# Mutating a nanobody against Immunity protein 70

The target is Immunity protein 70 of a polymorphic toxin system.

Target sequence: MAVGFKVKYYWYQVGHGDFLHSFFSTVSYHLEEHGWGSKYPHLLNELYQGKLETKNIEAALEELKDIKERLKEYSPSQVIWDIEDINKRPPWGDNISDEITDLSNYFVTSDGEDFINLLKNALEKGLKTKSEVLIDSI

Starting nanobody: QLQLVESGGGLVQAGGSMRLSCAASGSGPLPGMGWHRQAPGKQRELVAAIRFTKTTYDDSVKGRFTISRDNTKNTVYLQMNSLKVEDTAVYYCARFKFYSDDVDYWGQGTQVTVSS

Predicted starting complex, target first:
């Protein structure tokens, strides 16, 4: 199942749903001491539930900025593929580019784009167009 | 470990209404939930699904059944209106894996019996 972000009529392709889940699993496992959405509710409880309303996009951008900075402290081997089964490993294993140095640049979309930058661009598009950010599947 | 508990089933007359509830125990998002049903001697079949804000329905229940959820209670609902005898089945709550069609958690089921 392929997923992406939809903002008005713009589409931001992510890739497989398990990949998207791995990003949020990694964030919550390492950065959320008090459980899912306790520190980053706009991204984890709103966007990842399917919809981020326009009024919360600026807060979500601040969450994403903090996430990117904090993920720099984690090695690629610390990725959490599925927070509900932490022993699961990514299907590519340790076969990653030498340019990936930590979890802040680990997540690369199916189109070869940096995932965090793609999400940032989707959120900024939502602000510019005054439109909500949706997760949708094709 | 996630557990799904259905409630709200029972006996109802044809043309009547009933609301099923499925409470999820555990933390985390519930982006993909569904209701399946199994009549005696039949295969279990999908009735309704909700993923994020998108809903889908089996053709036999469109216009009569509505799936919804309350994320603050980790609960998913199936409102069943204009019930028919052929809606008689055990109804199961299910959670899909994130962004996959696979069901990774089933409820124990609740009986719905529609009498003529």
């Amino acid at each position: 199942m392929a997923v992406g972000f939809k903002v008005k009529y713009y589409w931001y392709q992510v890739g497989h749903g398990d990949f998207l889940h791995s990003f949020f699993s990694t964030v919550s496992y390492h950065l959320e001491e008090h459980g899912w959405g306790s520190k980053y509710p706009h991204l984890l409880n709103e966007l990842y539930q399917g919809k981020l309303e326009t009024k919360n996009i600026e807060a979500a951008l601040e969450e994403l900025k903090d996430i990117k900075e904090r993920l720099k402290e984690y090695s690629p081997s610390q990725v959490i593929w599925d927070i509900e089964d932490i022993n699961k490993r990514p299907p590519w294993g340790d076969n990653i580019s030498d340019e990936i140095t930590d979890l802040s640049n680990y997540f690369v979309t199916s189109d070869g784009e940096d995932f965090i930058n793609l999400l940032k661009n989707a959120l900024e598009k939502g602000l510019k167009t005054k439109s909500e950010v949706l997760i949708d599947s094709i | 470990q996630l557990q799904l508990v259905e409630s709200g089933g029972g006996l109802v007359q044809a043309g009547g209404s009933m609301r099923l509830s499925c409470a999820a125990s555990g933390s985390g998002p519930l982006p993909g939930m569904g209701w399946h049903r199994q009549a005696p001697g039949k295969q279990r079949e999908l009735v309704a699904a909700i993923r994020f804000t998108k809903t889908t329905y089996d053709d036999s229940v469109k216009g009569r059944f509505t799936i919804s959820r309350d994320n603050t209670k980790n609960t998913v609902y199936l409102q069943m209106n204009s019930l028919k005898v052929e809606d008689t089945a055990v109804y199961y709550c299910a959670r899909f894996k994130f962004y996959s069609d696979d069901v990774d958690y089933w409820g124990q089921g609740t009986q719905v019996t529609v009498s003529s």

All structures and binding outcomes here are computational predictions, and none has been measured.

## Pro29→Leu

What Pro29→Leu in CDR1 (numbered sequentially along the chain) does is reduce predicted binding. Neither the starting nanobody nor this mutant settles into a reliable pose, so there are no contacts to explain the difference. The starting design remains the parent sequence.

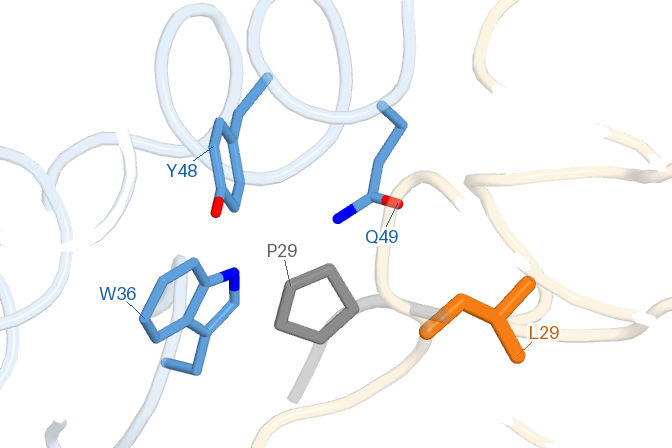
Pro29→Leu, with the old side chain in gray, the new one in orange, and target residues Trp36, Tyr48 and Gln49 in blue. Each close-up shows one of several predicted models, with close polar atoms joined by dashes; the text follows the consensus of the predictions, so the two can differ.

## Phe98→Leu

As a result of Phe98→Leu in CDR3, predicted affinity increases. The nanobody now takes up a credible pose, with Leu98 against the target's helical residues Gly17 and His21. A smaller aliphatic side chain may fit that surface more easily than a rigid ring. This mutant becomes the parent sequence.

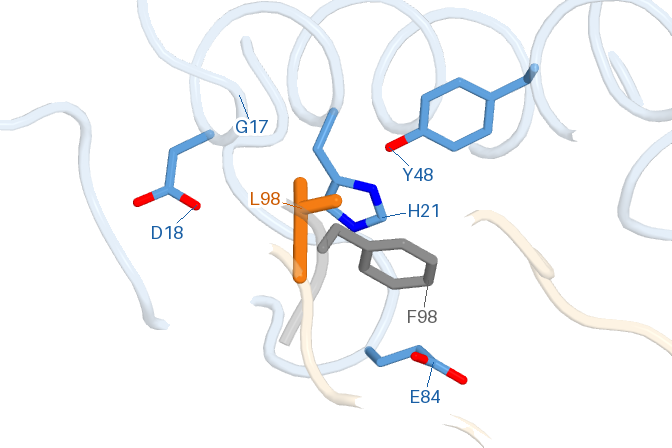
Phe98→Leu beside target Gly17, Asp18, His21, Tyr48 and Glu84.

## Leu30→His, Phe52→Thr and Leu98→Gln

The Leu30→His, Phe52→Thr and Leu98→Gln mutations, one in each CDR, together compromise modelled affinity. In the parent, Leu30 rests on target Gln49, Phe52 on target Tyr48, Gly50 and Ile135, and Leu98 on target Gly17 and His21. With all three made polar, the nanobody can no longer be placed reliably. Lost hydrophobic packing is the likely cause, though no single position can be blamed. The parent is kept.

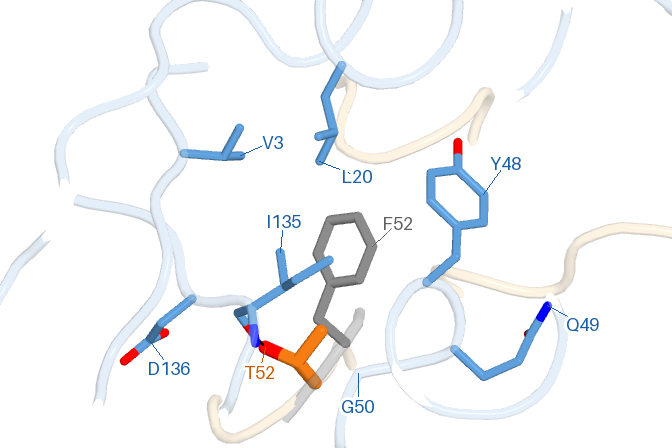
Phe52→Thr among target residues including Tyr48, Gly50 and Ile135.

## Pro31→Asn, Tyr99→Phe and Asp104→Arg

The combined effect of Pro31→Asn in CDR1 with Tyr99→Phe and Asp104→Arg in CDR3 is to boost predicted binding greatly. Where Pro31 only grazes target Tyr48, Asn31 packs against it and hydrogen-bonds to its backbone. Phe99 keeps the tyrosine's contact with target Gly17 and adds Val3, a natural partner for a nonpolar ring.

Asp104 holds a negative charge near target Glu84, whereas Arg104 lies along that glutamate, forms a salt bridge with it and hydrogen-bonds to its backbone. These gains apparently outweigh the loss of Pro29's packing with target His21 and Tyr48 and of Asn74's hydrogen bond to target Gln49. All three mutations are carried forward, though this mutant cannot divide the credit.

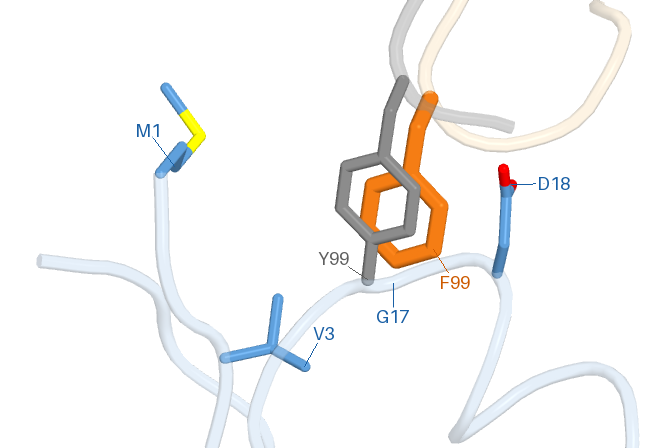
Tyr99→Phe with target Met1, Val3, Gly17 and Asp18.

## Leu98→Ile

With Leu98→Ile in CDR3, computed affinity rises. Both isomers sit against target His21, and the new contacts lie elsewhere: Asn31 packs against target Gln49, and the nanobody's framework Arg69 hydrogen-bonds to that glutamine's backbone. The β-branched side chain may subtly alter how the nanobody is seated. Ile98 joins the parent sequence.

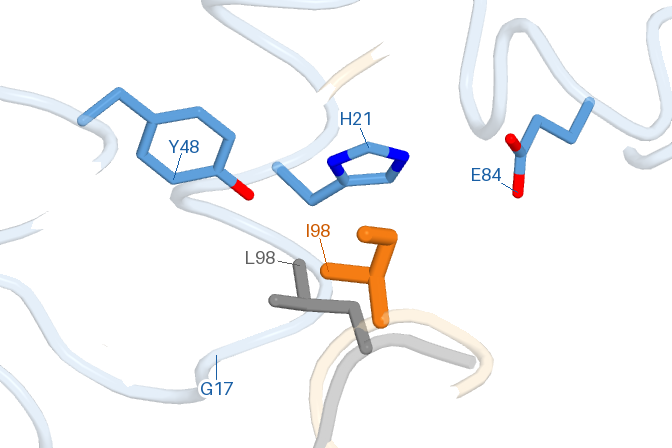
Leu98→Ile near target Gly17, His21, Tyr48 and Glu84.

## Arg51→Gln

The Arg51→Gln mutation in CDR2 severely compromises predicted affinity. Neither residue makes a lasting contact with the target, and the only loss is Asn31's packing against target Gln49, which hardly explains so large a drop. The arginine may support the loop's shape or contribute through its charge. It stays.

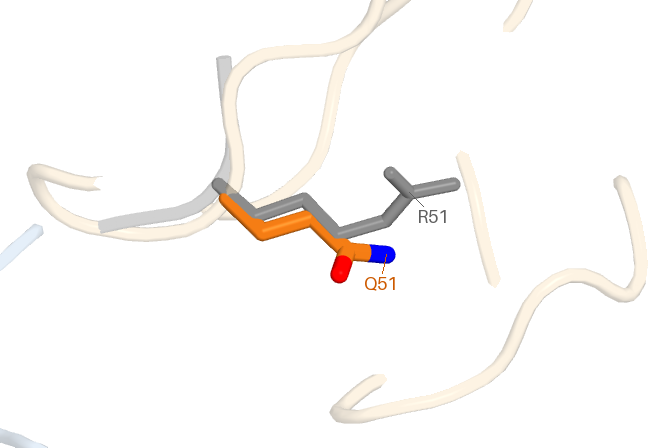
Arg51→Gln, with no target residue near enough to be drawn.

## Gly28→Phe

What Gly28→Phe in CDR1 does, basically, is cut modelled binding sharply. Glycine only brushes target Trp36, while the ring covers target Trp36, Ile83 and Glu84. The nanobody's Pro29 also reaches target Gln49, and Ile98 reaches target Tyr48.

In exchange, Ser27 loses its hydrogen bond to the backbone of target Trp36, Asn31 leaves target Gln49, Ile98 leaves target His21, and Lys97 approaches the like-charged target Lys88. Making room for the ring seems to disturb the rest of the interface in this sequence, and the parent keeps Gly28.

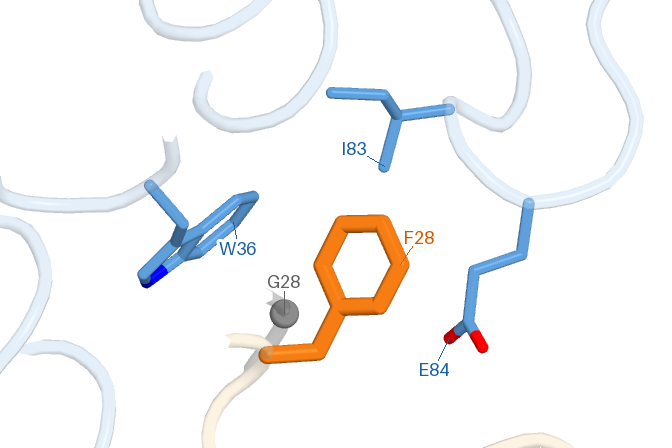
Gly28→Phe beside target Trp36, Ile83 and Glu84.

## Arg104→Asp

As a result of the CDR3 reversion Arg104→Asp, predicted affinity falls steeply. Arginine's packing against target Glu84 and its hydrogen bond to that backbone give way to two carboxylates close together. Asn31 also slips off target Gln49. This isolates one of the three earlier mutations and shows that position 104 matters in its own right, probably through both contact and charge. Arg104 is retained.

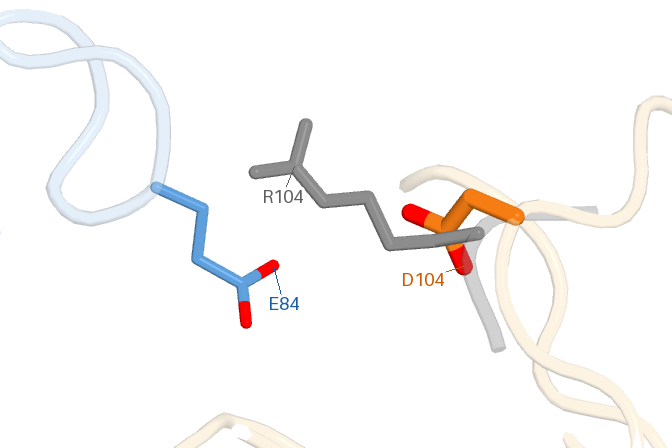
Arg104→Asp next to target Glu84.

## Asn31→Pro

The Asn31→Pro reversion in CDR1 weakens computed affinity for the target. Proline packs against target Tyr48 but cannot donate the hydrogen bond that asparagine makes to its backbone, and it gives up the contact with target Gln49.

Elsewhere, Pro29 and Leu30 gain packing and Lys54 bonds to the backbone of target Ser137, but the hydrogen bonds from Asn71 to target Gln49 and from Arg104 to target Glu84 disappear, and Phe99 leaves target Val3. Asn31 plausibly helps hold the wider interface in register, and it remains in the parent.

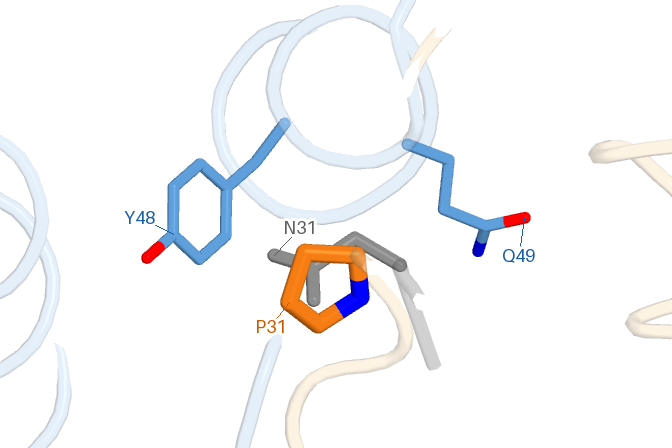
Asn31→Pro with target Tyr48 and Gln49.

## Gly28→Phe, Thr53→Val and Phe96→Leu

What Gly28→Phe, Thr53→Val and Phe96→Leu do together is lower predicted binding. Phe28 again covers target Trp36, Ile83 and Glu84. In CDR2, valine rests on target Gly50 just as threonine does, and position 96 in CDR3 has no persistent target contact either way.

Target Gln49 gains packing from Pro29 and a hydrogen bond from Asn31, but loses its hydrogen bonds with framework Arg69 and Asn71. Ser27's bond to target Trp36 breaks again, and Lys97 again nears target Lys88. The exchange looks unfavorable overall, and none of the three is kept.

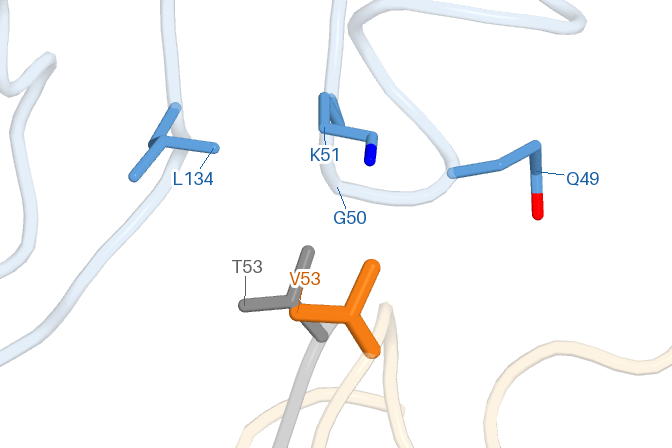
Thr53→Val near target Gln49, Gly50, Lys51 and Leu134.

## Gly28→Phe, Gly32→Asn and Asp102→Glu

As a result of Gly28→Phe and Gly32→Asn in CDR1 with Asp102→Glu in CDR3, modelled affinity increases. Phe28 finds the same patch of target Trp36, Ile83 and Glu84, but this time the pose shifts. Asn71 gains packing against target Gln49, and Ile98 takes over target Gly17 from Phe99 while holding on to His21. The hydrogen bonds from Ser27 and Arg104 to the target backbone are lost, and Lys97 lies near target Lys88.

Positions 32 and 102 make no stable target contact before or after. Since Phe28 alone is predicted to do harm, one or both presumably act indirectly, perhaps by reshaping the loops. This triple mutant becomes the parent sequence.

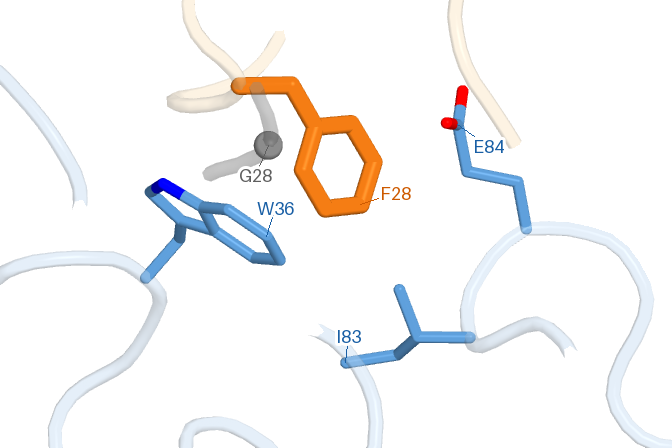
Gly28→Phe with target Trp36, Ile83 and Glu84.

## Ser27→Arg, Asn31→Pro and Tyr105→Phe

The Ser27→Arg, Asn31→Pro and Tyr105→Phe mutations badly compromise predicted affinity. In CDR1, Arg27 trades serine's light touch on target Trp36 and Asn45 for a hydrogen bond to the backbone of target His34. Pro31 and, in CDR3, Phe105 pack against target Tyr48 and Glu84 respectively, but lack the donors that bond to those backbones.

Arg69 also loses its packing with target Gln49, and Ile98 with target His21. A new salt bridge from Lys97 to target Asp18 does not compensate. Pro31 probably accounts for part of the drop, given its effect alone, and the parent stands.

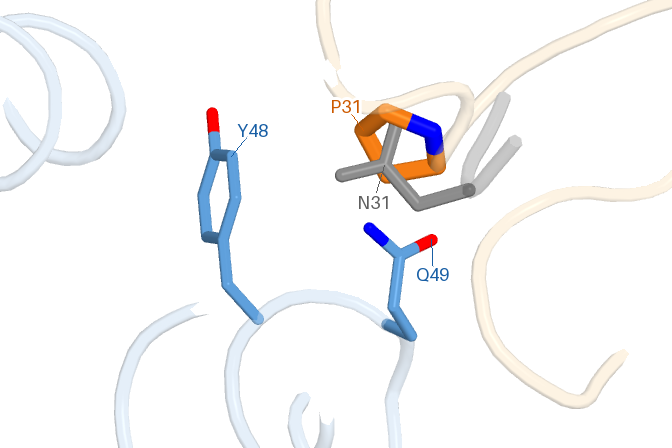
Asn31→Pro beside target Tyr48 and Gln49.

## Ser27→Tyr, Ile98→Tyr and Tyr105→Arg

The net effect of Ser27→Tyr, Ile98→Tyr and Tyr105→Arg is to reduce computed binding greatly. Tyr27 makes fuller contact with target Trp36 than serine does, but Tyr98 keeps only target Gly17 and loses His21. Arg105, despite its complementary charge, scarcely meets target Glu84, giving up tyrosine's packing and hydrogen bond. Either CDR3 change could be responsible, although the three are not separated. The parent is unchanged.

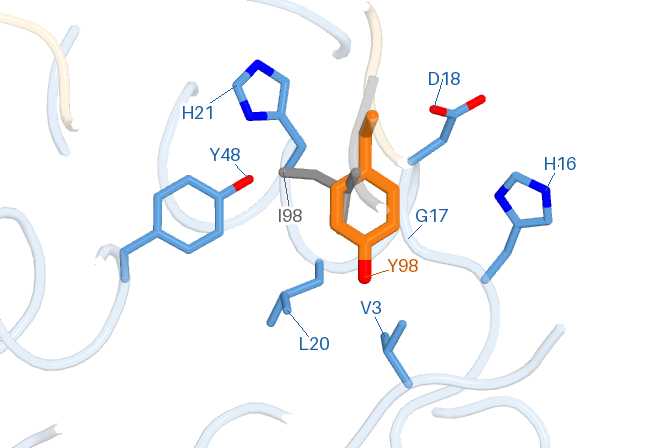
Ile98→Tyr among target residues including Gly17, His21 and Tyr48.

## Phe28→Gly, Phe96→Tyr and Arg104→Asp

With Phe28→Gly, Phe96→Tyr and Arg104→Asp, predicted affinity drops sharply. The ring's packing disappears, and the backbones of Gly28 and Ser27 hydrogen-bond to target Glu84 instead. Position 96 still has no regular partner on the target.

In the parent, Arg104 now forms salt bridges with target Asp82 and Glu84, whereas Asp104 sets a like charge beside Asp82. The nanobody's Arg95 also loses its bridge to Glu84, and Arg69 and Asn71 stop packing against target Gln49. The charge reversal is a likely contributor, and the mutant is set aside.

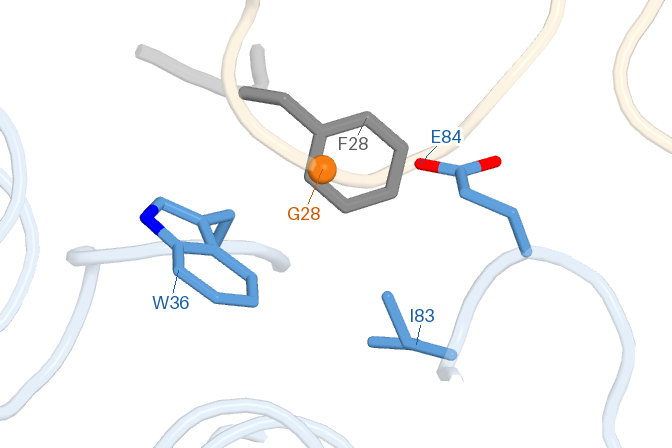
Phe28→Gly near target Trp36, Ile83 and Glu84.

## Lys97→Trp

The Lys97→Trp mutation in CDR3 strongly compromises modelled affinity. It removes a positive charge near target Lys88 and lays an indole against target Asp18, while Phe52 gains target Gln49 and Ile98 gains target Tyr48. These contacts do not explain the result, though covering a carboxylate with a bulky ring may carry a desolvation cost. Lys97 stays.

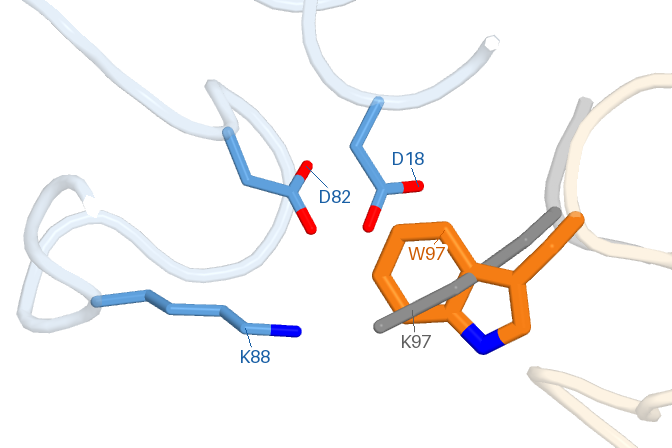
Lys97→Trp with target Asp18, Asp82 and Lys88.

## Arg104→Ala

What Arg104→Ala does is reduce predicted binding. Alanine makes none of arginine's contacts with target Asp82 and Glu84, and Ile98 comes off target His21. New contacts from the nanobody's Leu2 to target Glu84 and from Lys97 to target Asp18 do not make up the difference. The penalty is milder than that of aspartate in an earlier parent, suggesting that losing the attraction costs something and adding repulsion costs more. Arg104 is kept.

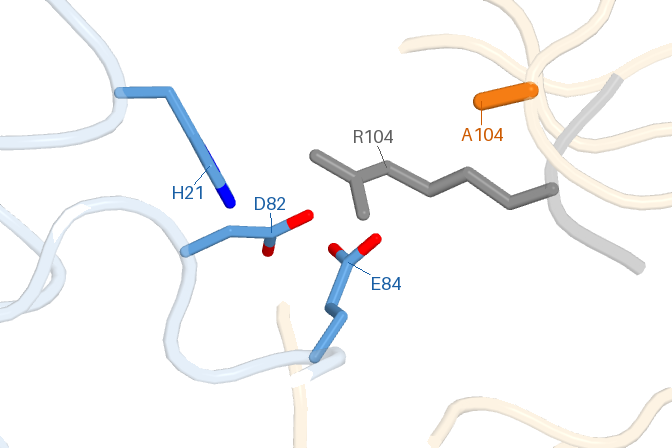
Arg104→Ala near target His21, Asp82 and Glu84.

## The resulting nanobody

The best design carries Gly28→Phe, Pro31→Asn, Gly32→Asn, Phe98→Ile, Tyr99→Phe, Asp102→Glu and Asp104→Arg. It is predicted to bind far better than the starting nanobody, through a confidently modelled interface.

Final sequence: QLQLVESGGGLVQAGGSMRLSCAASGSFPLNNMGWHRQAPGKQRELVAAIRFTKTTYDDSVKGRFTISRDNTKNTVYLQMNSLKVEDTAVYYCARFKIFSDEVRYWGQGTQVTVSS

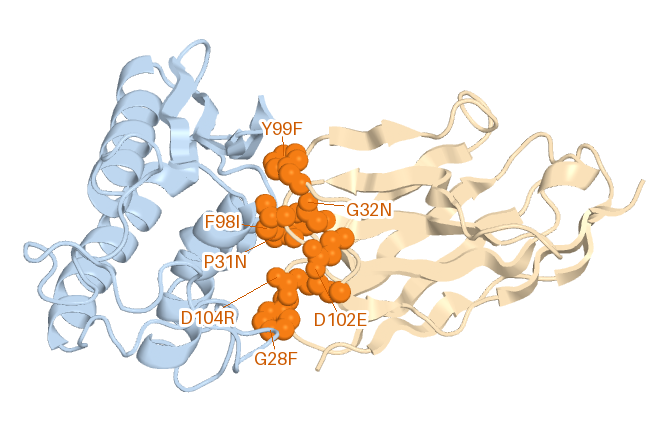
The whole final complex, with the target in pale blue, the nanobody in pale orange, and side chains that differ from the start as orange spheres.

## What this target wants from a binder

The predictions favor positive charge facing target Asp82 and Glu84. Arg104 bridges both, while Arg95 adds a salt bridge to Glu84 and Tyr105 a hydrogen bond to its backbone. Target Tyr48 and Gln49 suit hydrogen-bonding partners, supplied by Asn31 and framework Arg69 and Asn71. Against target Gly17 and His21, position 98 does best with a compact aliphatic side chain: isoleucine over leucine, and leucine over phenylalanine.

Around these, Phe52 covers target Tyr48, Gly50 and Ile135, Phe99 covers target Val3, Asp136 and Ser137, and Lys54 pairs with Asp136, though none is tested alone. Phe28 fills the patch at target Trp36 and Ile83, but is favored only in the mutant that also brings Asn32 and Glu102.

The predictions argue against aspartate or alanine at 104, proline at 31, glutamine at 51, tryptophan at 97, and making positions 30, 52 and 98 polar together. They also disfavor bulk that gains local packing at the expense of the contacts around it.